# Mutating a minibinder against CyaY

The surface this binder covers on CyaY, a bacterial iron-sulfur cluster assembly protein, is mostly a sheet of strands with its neighboring loops. Acidic side chains line one side, next to a hydrophobic patch bordered by lysine, histidine and arginine.

Target sequence: MDDSEFNALAEQALARIDAALEACDADLDFELAPGGVLEIEFADRSKIIVNRHSIAKEIWVAARAGGFHFRWDGASWRDTRDNAELMEKLSTLASQQAGEAIVLR

Starting binder, 81 residues long: MKKRRSTAPPPSSPREARRPAAKPALLRRAFPVQEFLGDLLEEAPKVEDPEERARLLAAIFRIEDRVAARIVRLMEIIDAQ

Modelled complex:
Amino acid sequence: MDDSEFNALAEQALARIDAALEACDADLDFELAPGGVLEIEFADRSKIIVNRHSIAKEIWVAARAGGFHFRWDGASWRDTRDNAELMEKLSTLASQQAGEAIVLR
Amino acid sequence: MKKRRSTAPPPSSPREARRPAAKPALLRRAFPVQEFLGDLLEEAPKVEDPEERARLLAAIFRIEDRVAARIVRLMEIIDAQ
């Protein structure tokens, strides 16, 4: 995958996450900063950071539970450790930090 | 519940006044650490022995988890000040 293809797919993923955060009815704040870093803040002030790793061609997620890497498999972004889908993993991580069920689709 | 977006009109709240130089500096310094870990992730799969490769990846993942937790915790501390 070349840089141009990665950037397009990563931008689509961040836009999808942003839209899902906007649509969910949870007590959280979020900001998509210049450079494509997405910061999510929960009521207890804990955070999730979503960033791009352009060299590795990955989306990186930093959360209370740890650091997670996702690669494009031709159809979806998959966690390099357990193959979980990006939105599903983010839903799990956000639910853990919010203390309530959050579904990001 | 209400969601706030930082792209909304500047709030009169102290939140914008509490965006200290430390957060932008932390984020800028985190990128080189992420790039270094990314380099390791590119090299580890090239190890031919499957058991050694798995051990190396597990070690790299442990480091990534610690770095991620530290970055998030520091951002929480900065926001609380």

All structures and binding changes here are computed, by a model that assesses predicted interfaces, and none is measured. Each trial mutates the parent, meaning the best binder so far.

## p.Met1Asn + p.Arg5His + p.Gln34Ser

Binder Met1 grazes target Asp25 and Ala26, Arg5 forms a salt bridge with target Asp18, and Gln34 hydrogen-bonds to target Asn51 and His53 while resting against Trp60. What happens when they become asparagine, histidine and serine?

Predicted binding is weaker, and the parent stays. The variant cannot be placed reliably, but a mostly neutral histidine and a short serine may fail to maintain the old contacts.

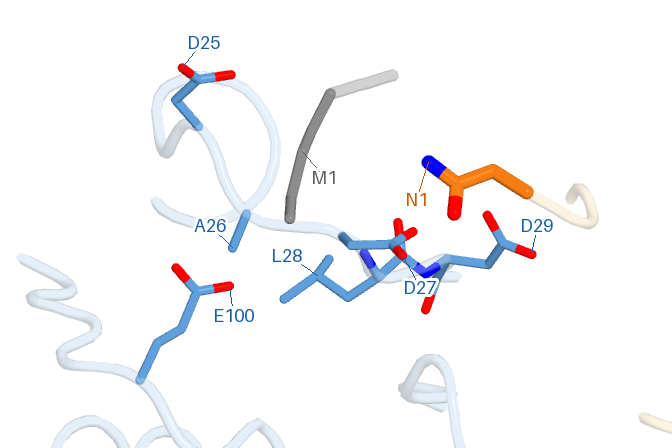
Binder p.Met1Asn is overlaid on the parent's pose near target Asp25 and Ala26, with the old side chain gray, the new one orange and target residues blue. These views use one predicted model apiece and draw its polar contacts as dashes; only those that persist from model to model count as bonds in the text.

## p.Lys3Leu + p.Glu76Arg

In the binder's opening loop, Lys3 hydrogen-bonds to the backbone of target Leu21, Glu22 and Cys24. In helix 2, Glu76 lies against target Ser46. How do leucine and arginine fare in their places?

The pair comes out behind in the prediction, with no dependable arrangement to inspect. One possible cost is that a leucine side chain cannot donate hydrogen bonds.

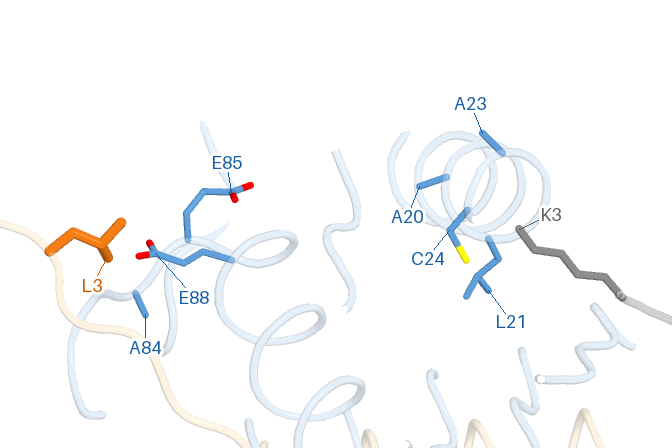
Binder p.Lys3Leu is overlaid on the parent's pose near target Leu21 and Cys24.

## p.Lys3Leu + p.Lys23Tyr

What if the same leucine comes with tyrosine in place of binder Lys23, a helix 1 residue that pairs with target Glu39 and sits near target Lys47?

This is predicted to weaken binding. The new contacts are uncertain, though removing two positive charges beside acidic target residues plausibly outweighs any relief from lysine-lysine repulsion.

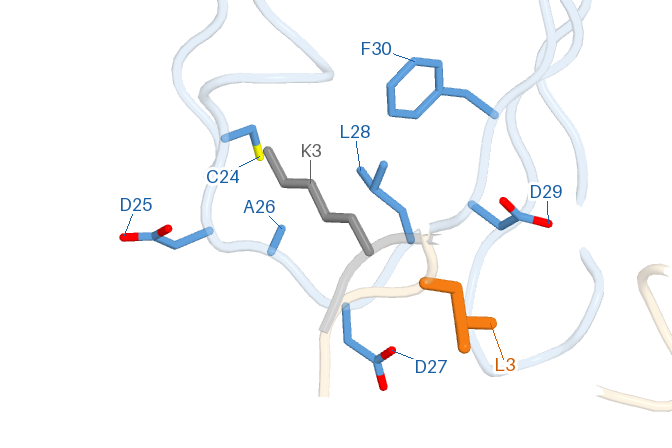
Binder p.Lys3Leu appears with the target stretch from Cys24 to Phe30.

## p.Lys3Arg + p.Gln34Ile + p.Val72Phe

Binder Lys3 bonds to target backbone, Gln34 to target Asn51, and Val72 nestles against target Lys47, Ala62 and Ala63. What do arginine, isoleucine and phenylalanine do here?

Predicted binding is weaker, and no trustworthy placement emerges. Arginine keeps the charge, so the likelier problems are isoleucine's missing amide and a ring that may be too large for valine's space.

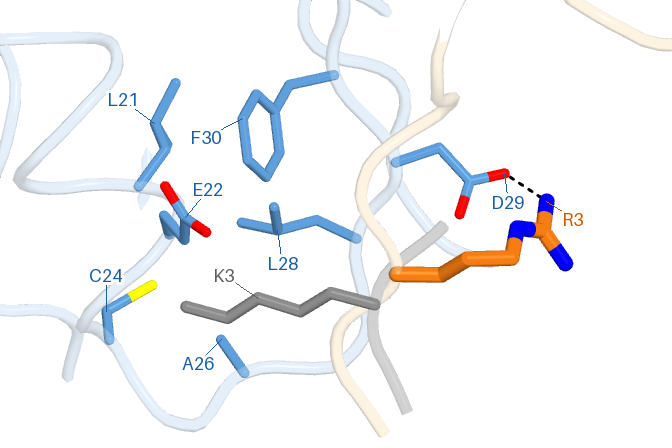
Binder p.Lys3Arg appears with target Leu21, Glu22, Cys24 and Phe30.

## p.Arg4Ser + p.Arg5His + p.Glu76Arg

Binder Arg4 and Arg5 form salt bridges with target Asp29 and Asp18, while Glu76 meets target Ser46. What follows from serine, histidine and arginine at these positions?

The variant falls behind in the prediction, its position unresolved. The loop may lose attraction to the aspartates, and the new arginine may be repelled by target Arg45 and Lys47.

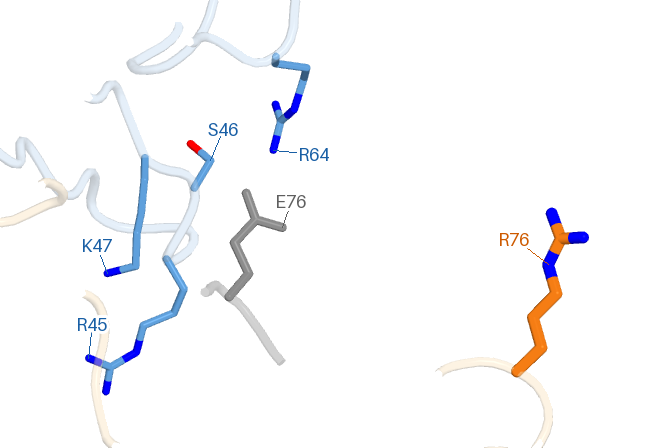
Binder p.Glu76Arg is overlaid on the parent's pose near target Arg45, Ser46 and Lys47.

## p.Phe31Leu + p.Ile71Thr

Binder Phe31, in helix 1, leans on target Val37 and Asn51, and Ile71, in helix 2, just reaches target Trp60. How do leucine and threonine compare?

Together they are predicted to weaken binding. Without a reliable structure the cause stays open, although a polar threonine may be a poor neighbor for the tryptophan ring.

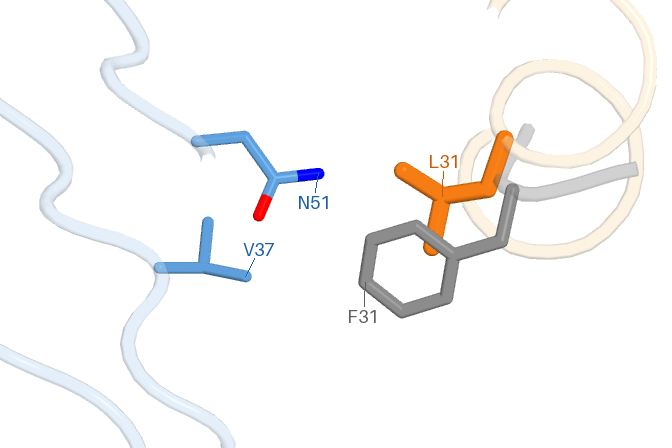
Binder p.Phe31Leu appears with target Val37 and Asn51.

## p.Arg4Tyr + p.Glu76Asp

What if binder Arg4, paired with target Asp29, becomes tyrosine, and Glu76, against target Ser46, shortens to aspartate?

Predicted binding is weaker, so the starting design remains the parent. The geometry is uncertain. The lost loop charge could matter, as could aspartate's shorter reach and lower tendency to form a helix.

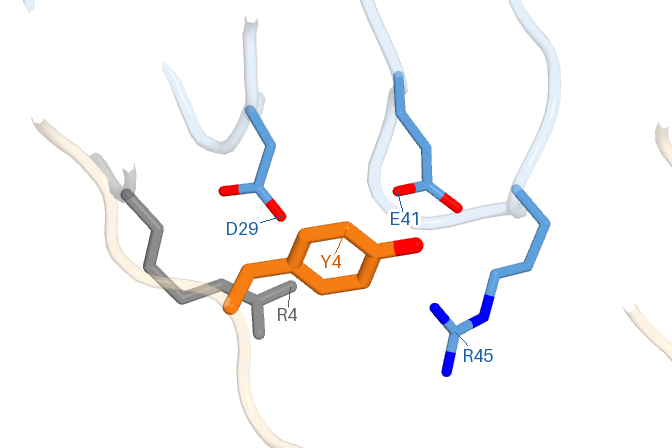
Binder p.Arg4Tyr is overlaid on the parent's pose near target Asp29, Glu41 and Arg45.

## p.Ser6Arg + p.Phe61Tyr

Binder Ser6, in the loop, brushes target Glu31, and Phe61, in helix 2, rests on target Arg81. What comes of arginine and tyrosine here?

The pair is predicted to strengthen binding and is carried forward. Binder Arg6 lies against target Glu31, and Tyr61 keeps the contact with target Arg81. The backbones of binder Arg4 and Arg6 now hydrogen-bond to that of target Phe30. Binder Lys3 gains contact with target Leu28, while Arg4 loses its packing against target Asp29. Closer pairing with the target strand may explain the gain, but neither mutation is tested alone.

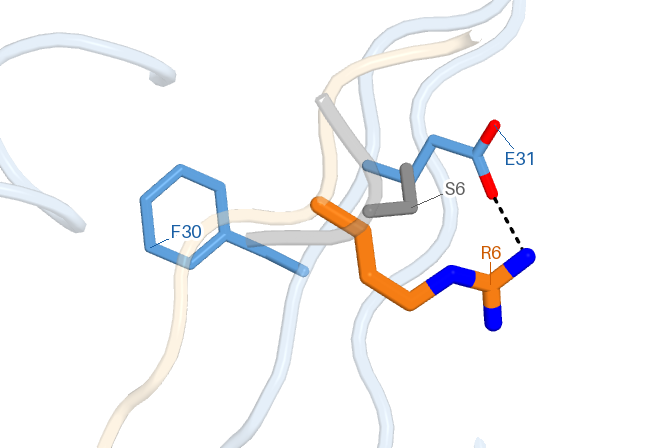
Binder p.Ser6Arg appears with target Phe30 and Glu31.

## p.Arg6Ala + p.Ala59Arg

What happens if binder Arg6, beside target Phe30 and Glu31, is cut back to alanine, while Ala59, which has no lasting target contact, becomes arginine?

Predicted binding is about the same, and the parent is kept. Binder Ala6 only skims target Glu31, Arg59 finds no steady partner, and the loop loses backbone bonds to target Leu28 and Phe30. This suggests that neither those bonds nor arginine at position 6 is essential.

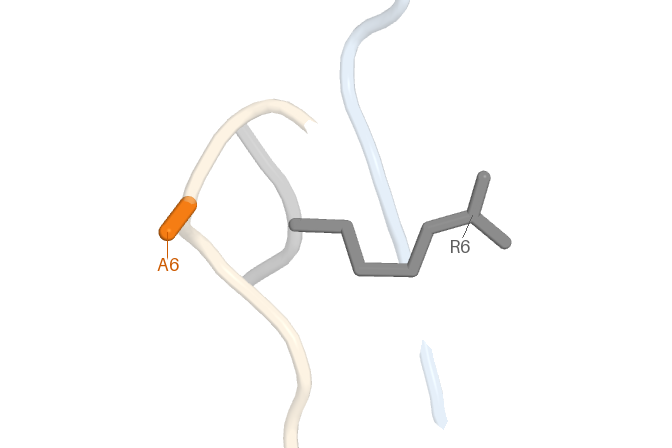
Binder p.Arg6Ala is shown with the parent overlaid on the new pose and no target residue close enough to draw.

## p.Gly38Leu + p.Ala68Gly

Binder Gly38, in helix 1, hardly reaches target His69, whereas Ala68, in helix 2, sits against target Ala62 and Gly66. What does enlarging the first to leucine and trimming the second to glycine do?

The variant comes out ahead in the prediction and becomes the parent. Binder Leu38 meets target Glu58, and Gly68 lightly touches target Trp60, Ala62, Ala63, Gly66 and Gly67. Binder Glu64 loses its packing against target His69. Leucine may add useful contact area, or glycine may let the helix settle more comfortably, but their shares cannot be separated.

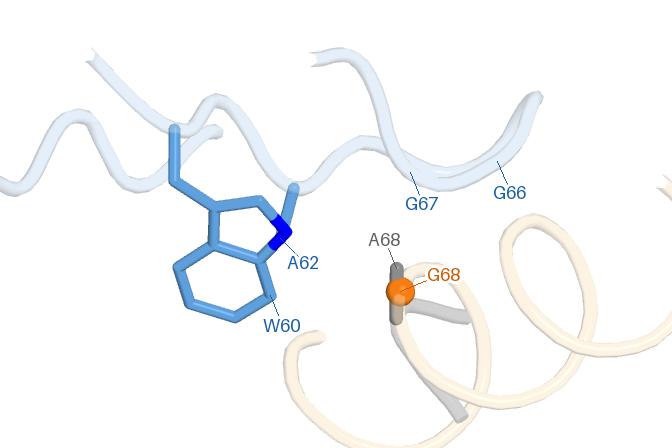
Binder p.Ala68Gly appears with target Trp60, Ala62, Gly66 and Gly67.

## p.Glu64Asp + p.Val72Leu

Binder Glu64 hydrogen-bonds to target His69, and Val72 fits against target Lys47, Ala62 and Ala63. How do their chemical relatives, aspartate and leucine, fare?

Predicted binding is far weaker, and the complex has no dependable structure. Size probably matters here: aspartate may fall short of the histidine, and leucine may crowd the alanines.

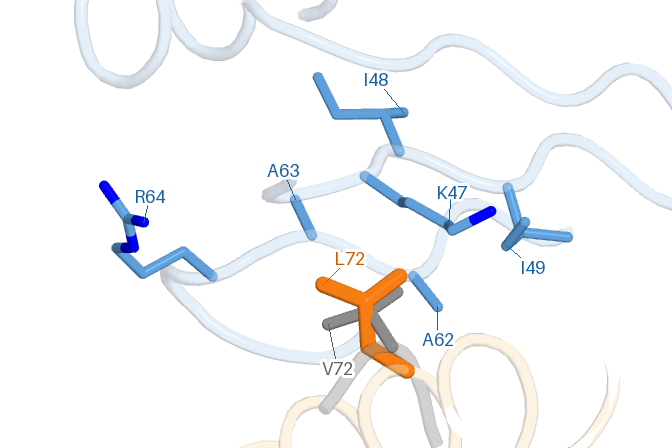
Binder p.Val72Leu appears with target Lys47, Ile49, Ala62 and Ala63.

## p.Lys2Leu + p.Leu38Gln + p.Glu64Leu

Binder Lys2 bonds to the backbone of target Cys24, Leu38 touches target Glu58, and Glu64 bonds to target His69. What if both charged residues become leucine and Leu38 becomes glutamine?

The design comes out far behind in the prediction and cannot be confidently placed. Neither new leucine can make a side-chain hydrogen bond. This and the previous trial both replace binder Glu64, which points to its importance without isolating it.

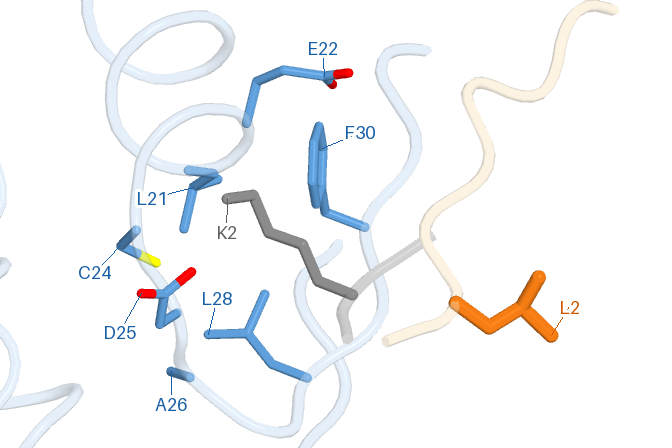
Binder p.Lys2Leu is overlaid on the parent's pose near target Glu22, Cys24 and Asp25.

## p.Pro24Ala + p.Phe31Asp + p.Glu35Asp

In the parent's helix 1, Pro24 has no stable target contact, while Phe31 and Glu35 both lie against target His53. What happens with alanine at the first position and aspartate at the other two?

Predicted binding is stronger, and all three are carried forward. Binder Asp35 hydrogen-bonds to target His53, while Ala24 and Asp31 have no steady partners. Binder Glu64 regains its packing against target His69, and Val72 reaches target Ile49. The new bond may help, and removing proline may steady the helix, but no single mutation can be credited.

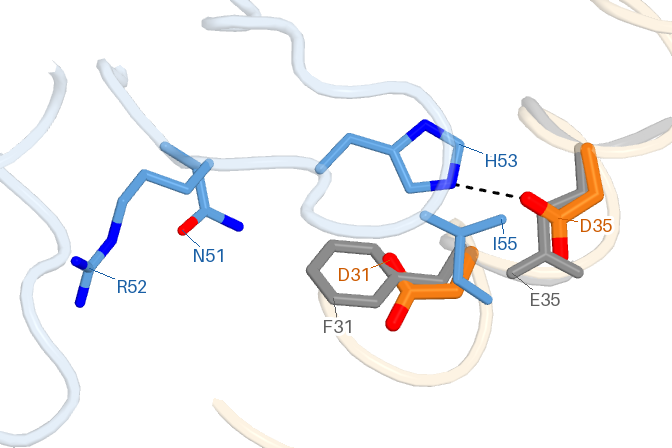
Binder p.Glu35Asp + p.Phe31Asp appears with target Asn51, Arg52, His53 and Ile55.

## p.Ser12Lys + p.Pro45Asn

Neither binder Ser12, in the loop, nor Pro45, in helix 1, keeps contact with the target. What is the effect of lysine and asparagine there?

The prediction is essentially level, so the parent stays. Both new residues also lack lasting contacts, which probably explains the result. Elsewhere, binder Lys3 gains contacts with target Glu22 and Cys24 as Arg4 leaves target Phe30.

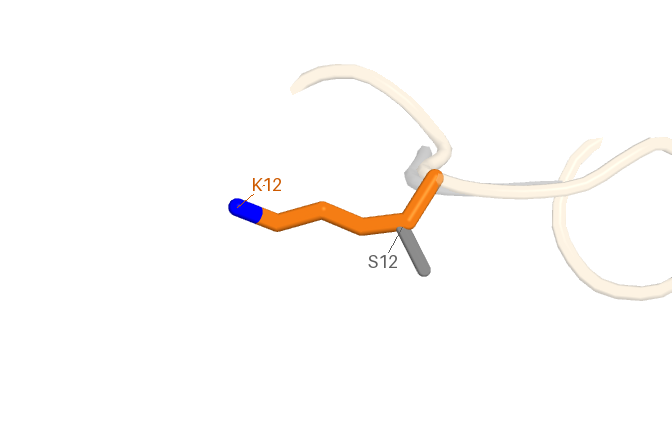
Binder p.Ser12Lys is shown with no target residue close enough to draw.

## p.Arg4Ile + p.Asp31Glu

Binder Arg4 now bonds to the backbone of target Cys24 and rests on target Phe30, while Asp31 has no regular partner. How do isoleucine and glutamate compare?

Predicted binding hardly changes, and neither is kept. Binder Ile4 touches target Asp29, Glu31 stays unengaged, and Glu64 loses packing against target His69. Binder Lys3 picks up bonds to the backbone of target Leu21 and Glu22, so the loop may compensate by rearranging.

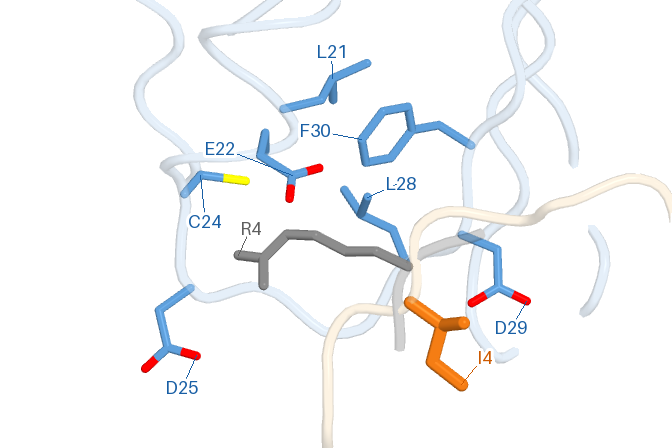
Binder p.Arg4Ile appears with target Cys24, Asp29 and Phe30.

## p.Ala8Gly + p.Asp65Ala

Binder Ala8 grazes target Glu31. In helix 2, Asp65 lies against target Gly66, bonds to the backbone of target Gly67 and forms a salt bridge with target Arg81. What if they shrink to glycine and alanine?

This is predicted to weaken binding greatly, leaving no reliable placement. Losing the carboxylate is the likelier cause, since alanine can replace neither of its polar interactions.

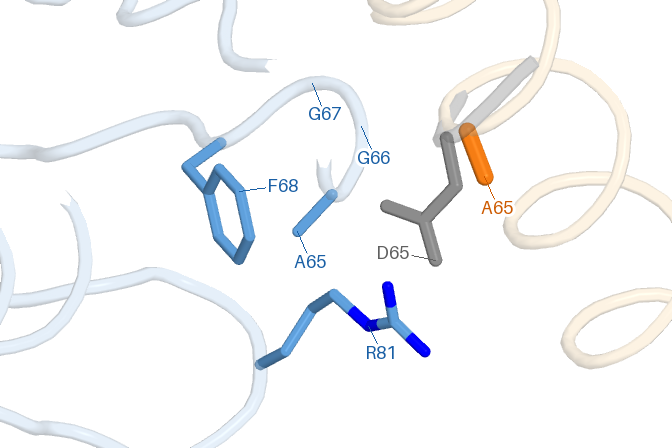
Binder p.Asp65Ala appears with target Gly66, Gly67 and Arg81.

## p.Asp65Trp + p.Met75Gln

What if that same binder Asp65 becomes tryptophan, while Met75, which lies across target Lys47 and Ile49, becomes glutamine?

The variant comes out far behind in the prediction, and the parent stands. Its contacts are unresolved, but tryptophan removes the charge and may crowd the target loop, while glutamine brings polarity to a hydrophobic contact.

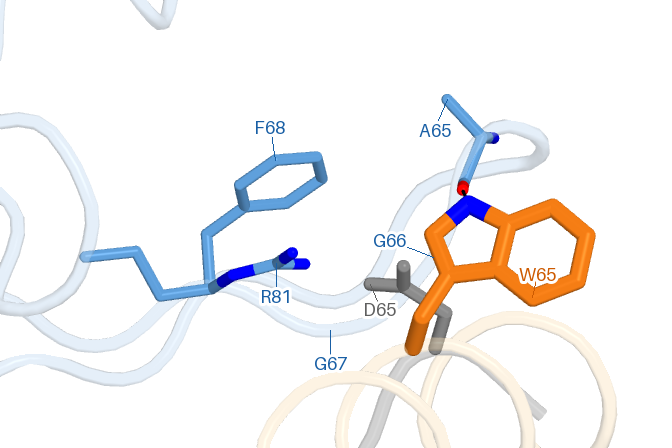
Binder p.Asp65Trp appears with target Gly66, Gly67 and Arg81.

## What does CyaY want from a binder?

The best design carries p.Ser6Arg + p.Pro24Ala + p.Phe31Asp + p.Glu35Asp + p.Gly38Leu + p.Phe61Tyr + p.Ala68Gly. Its predicted binding is far stronger than the starting design's, and its interface is modelled with confidence.

Final sequence: MKKRRRTAPPPSSPREARRPAAKAALLRRADPVQDFLLDLLEEAPKVEDPEERARLLAAIYRIEDRVGARIVRLMEIIDAQ

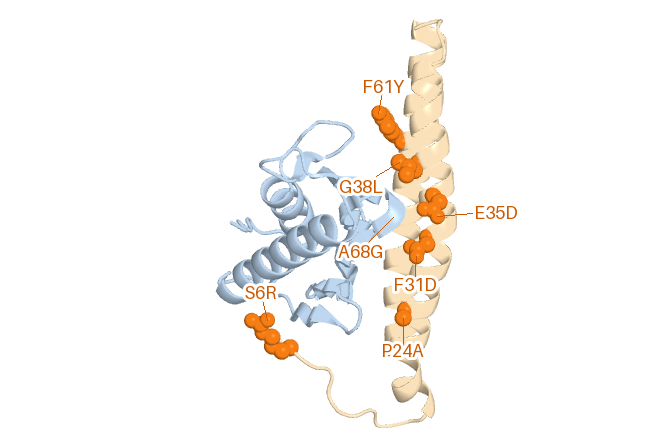
The whole final complex shows the target in pale blue and the binder in pale orange, with side chains that differ from the start as orange spheres.

The predictions favor a helix 2 that combines well-placed acids with closely fitting hydrophobic residues. Binder Glu64 and Asp65 engage target His69, Arg81 and the Gly67 backbone, with the aromatic binder Tyr61 also against that arginine. Glycine is accepted at binder position 68. Binder Ile71, Val72 and Met75 cover target Trp60, Ile49, Ala62, Ala63 and Lys47, and binder Asp79 pairs with that lysine.

In helix 1, the favored design pairs Lys23 with target Glu39, offers hydrogen bonds from Gln34 and Asp35 to target His69 and His53, and rests Leu38 on target Ala56. Binder position 31 need not be aromatic. A basic opening loop appears to suit target Asp18, Asp29 and Glu41, although its contacts shift and binder Arg4 and Arg6 each seem replaceable.

The predictions argue most strongly against variants that replace binder Glu64 or Asp65, and also disfavor those that enlarge Val72, make Ile71 or Met75 polar, or replace Lys3, Arg5, Gln34 or Glu76. Because every trial combines mutations, each of these preferences remains an inference.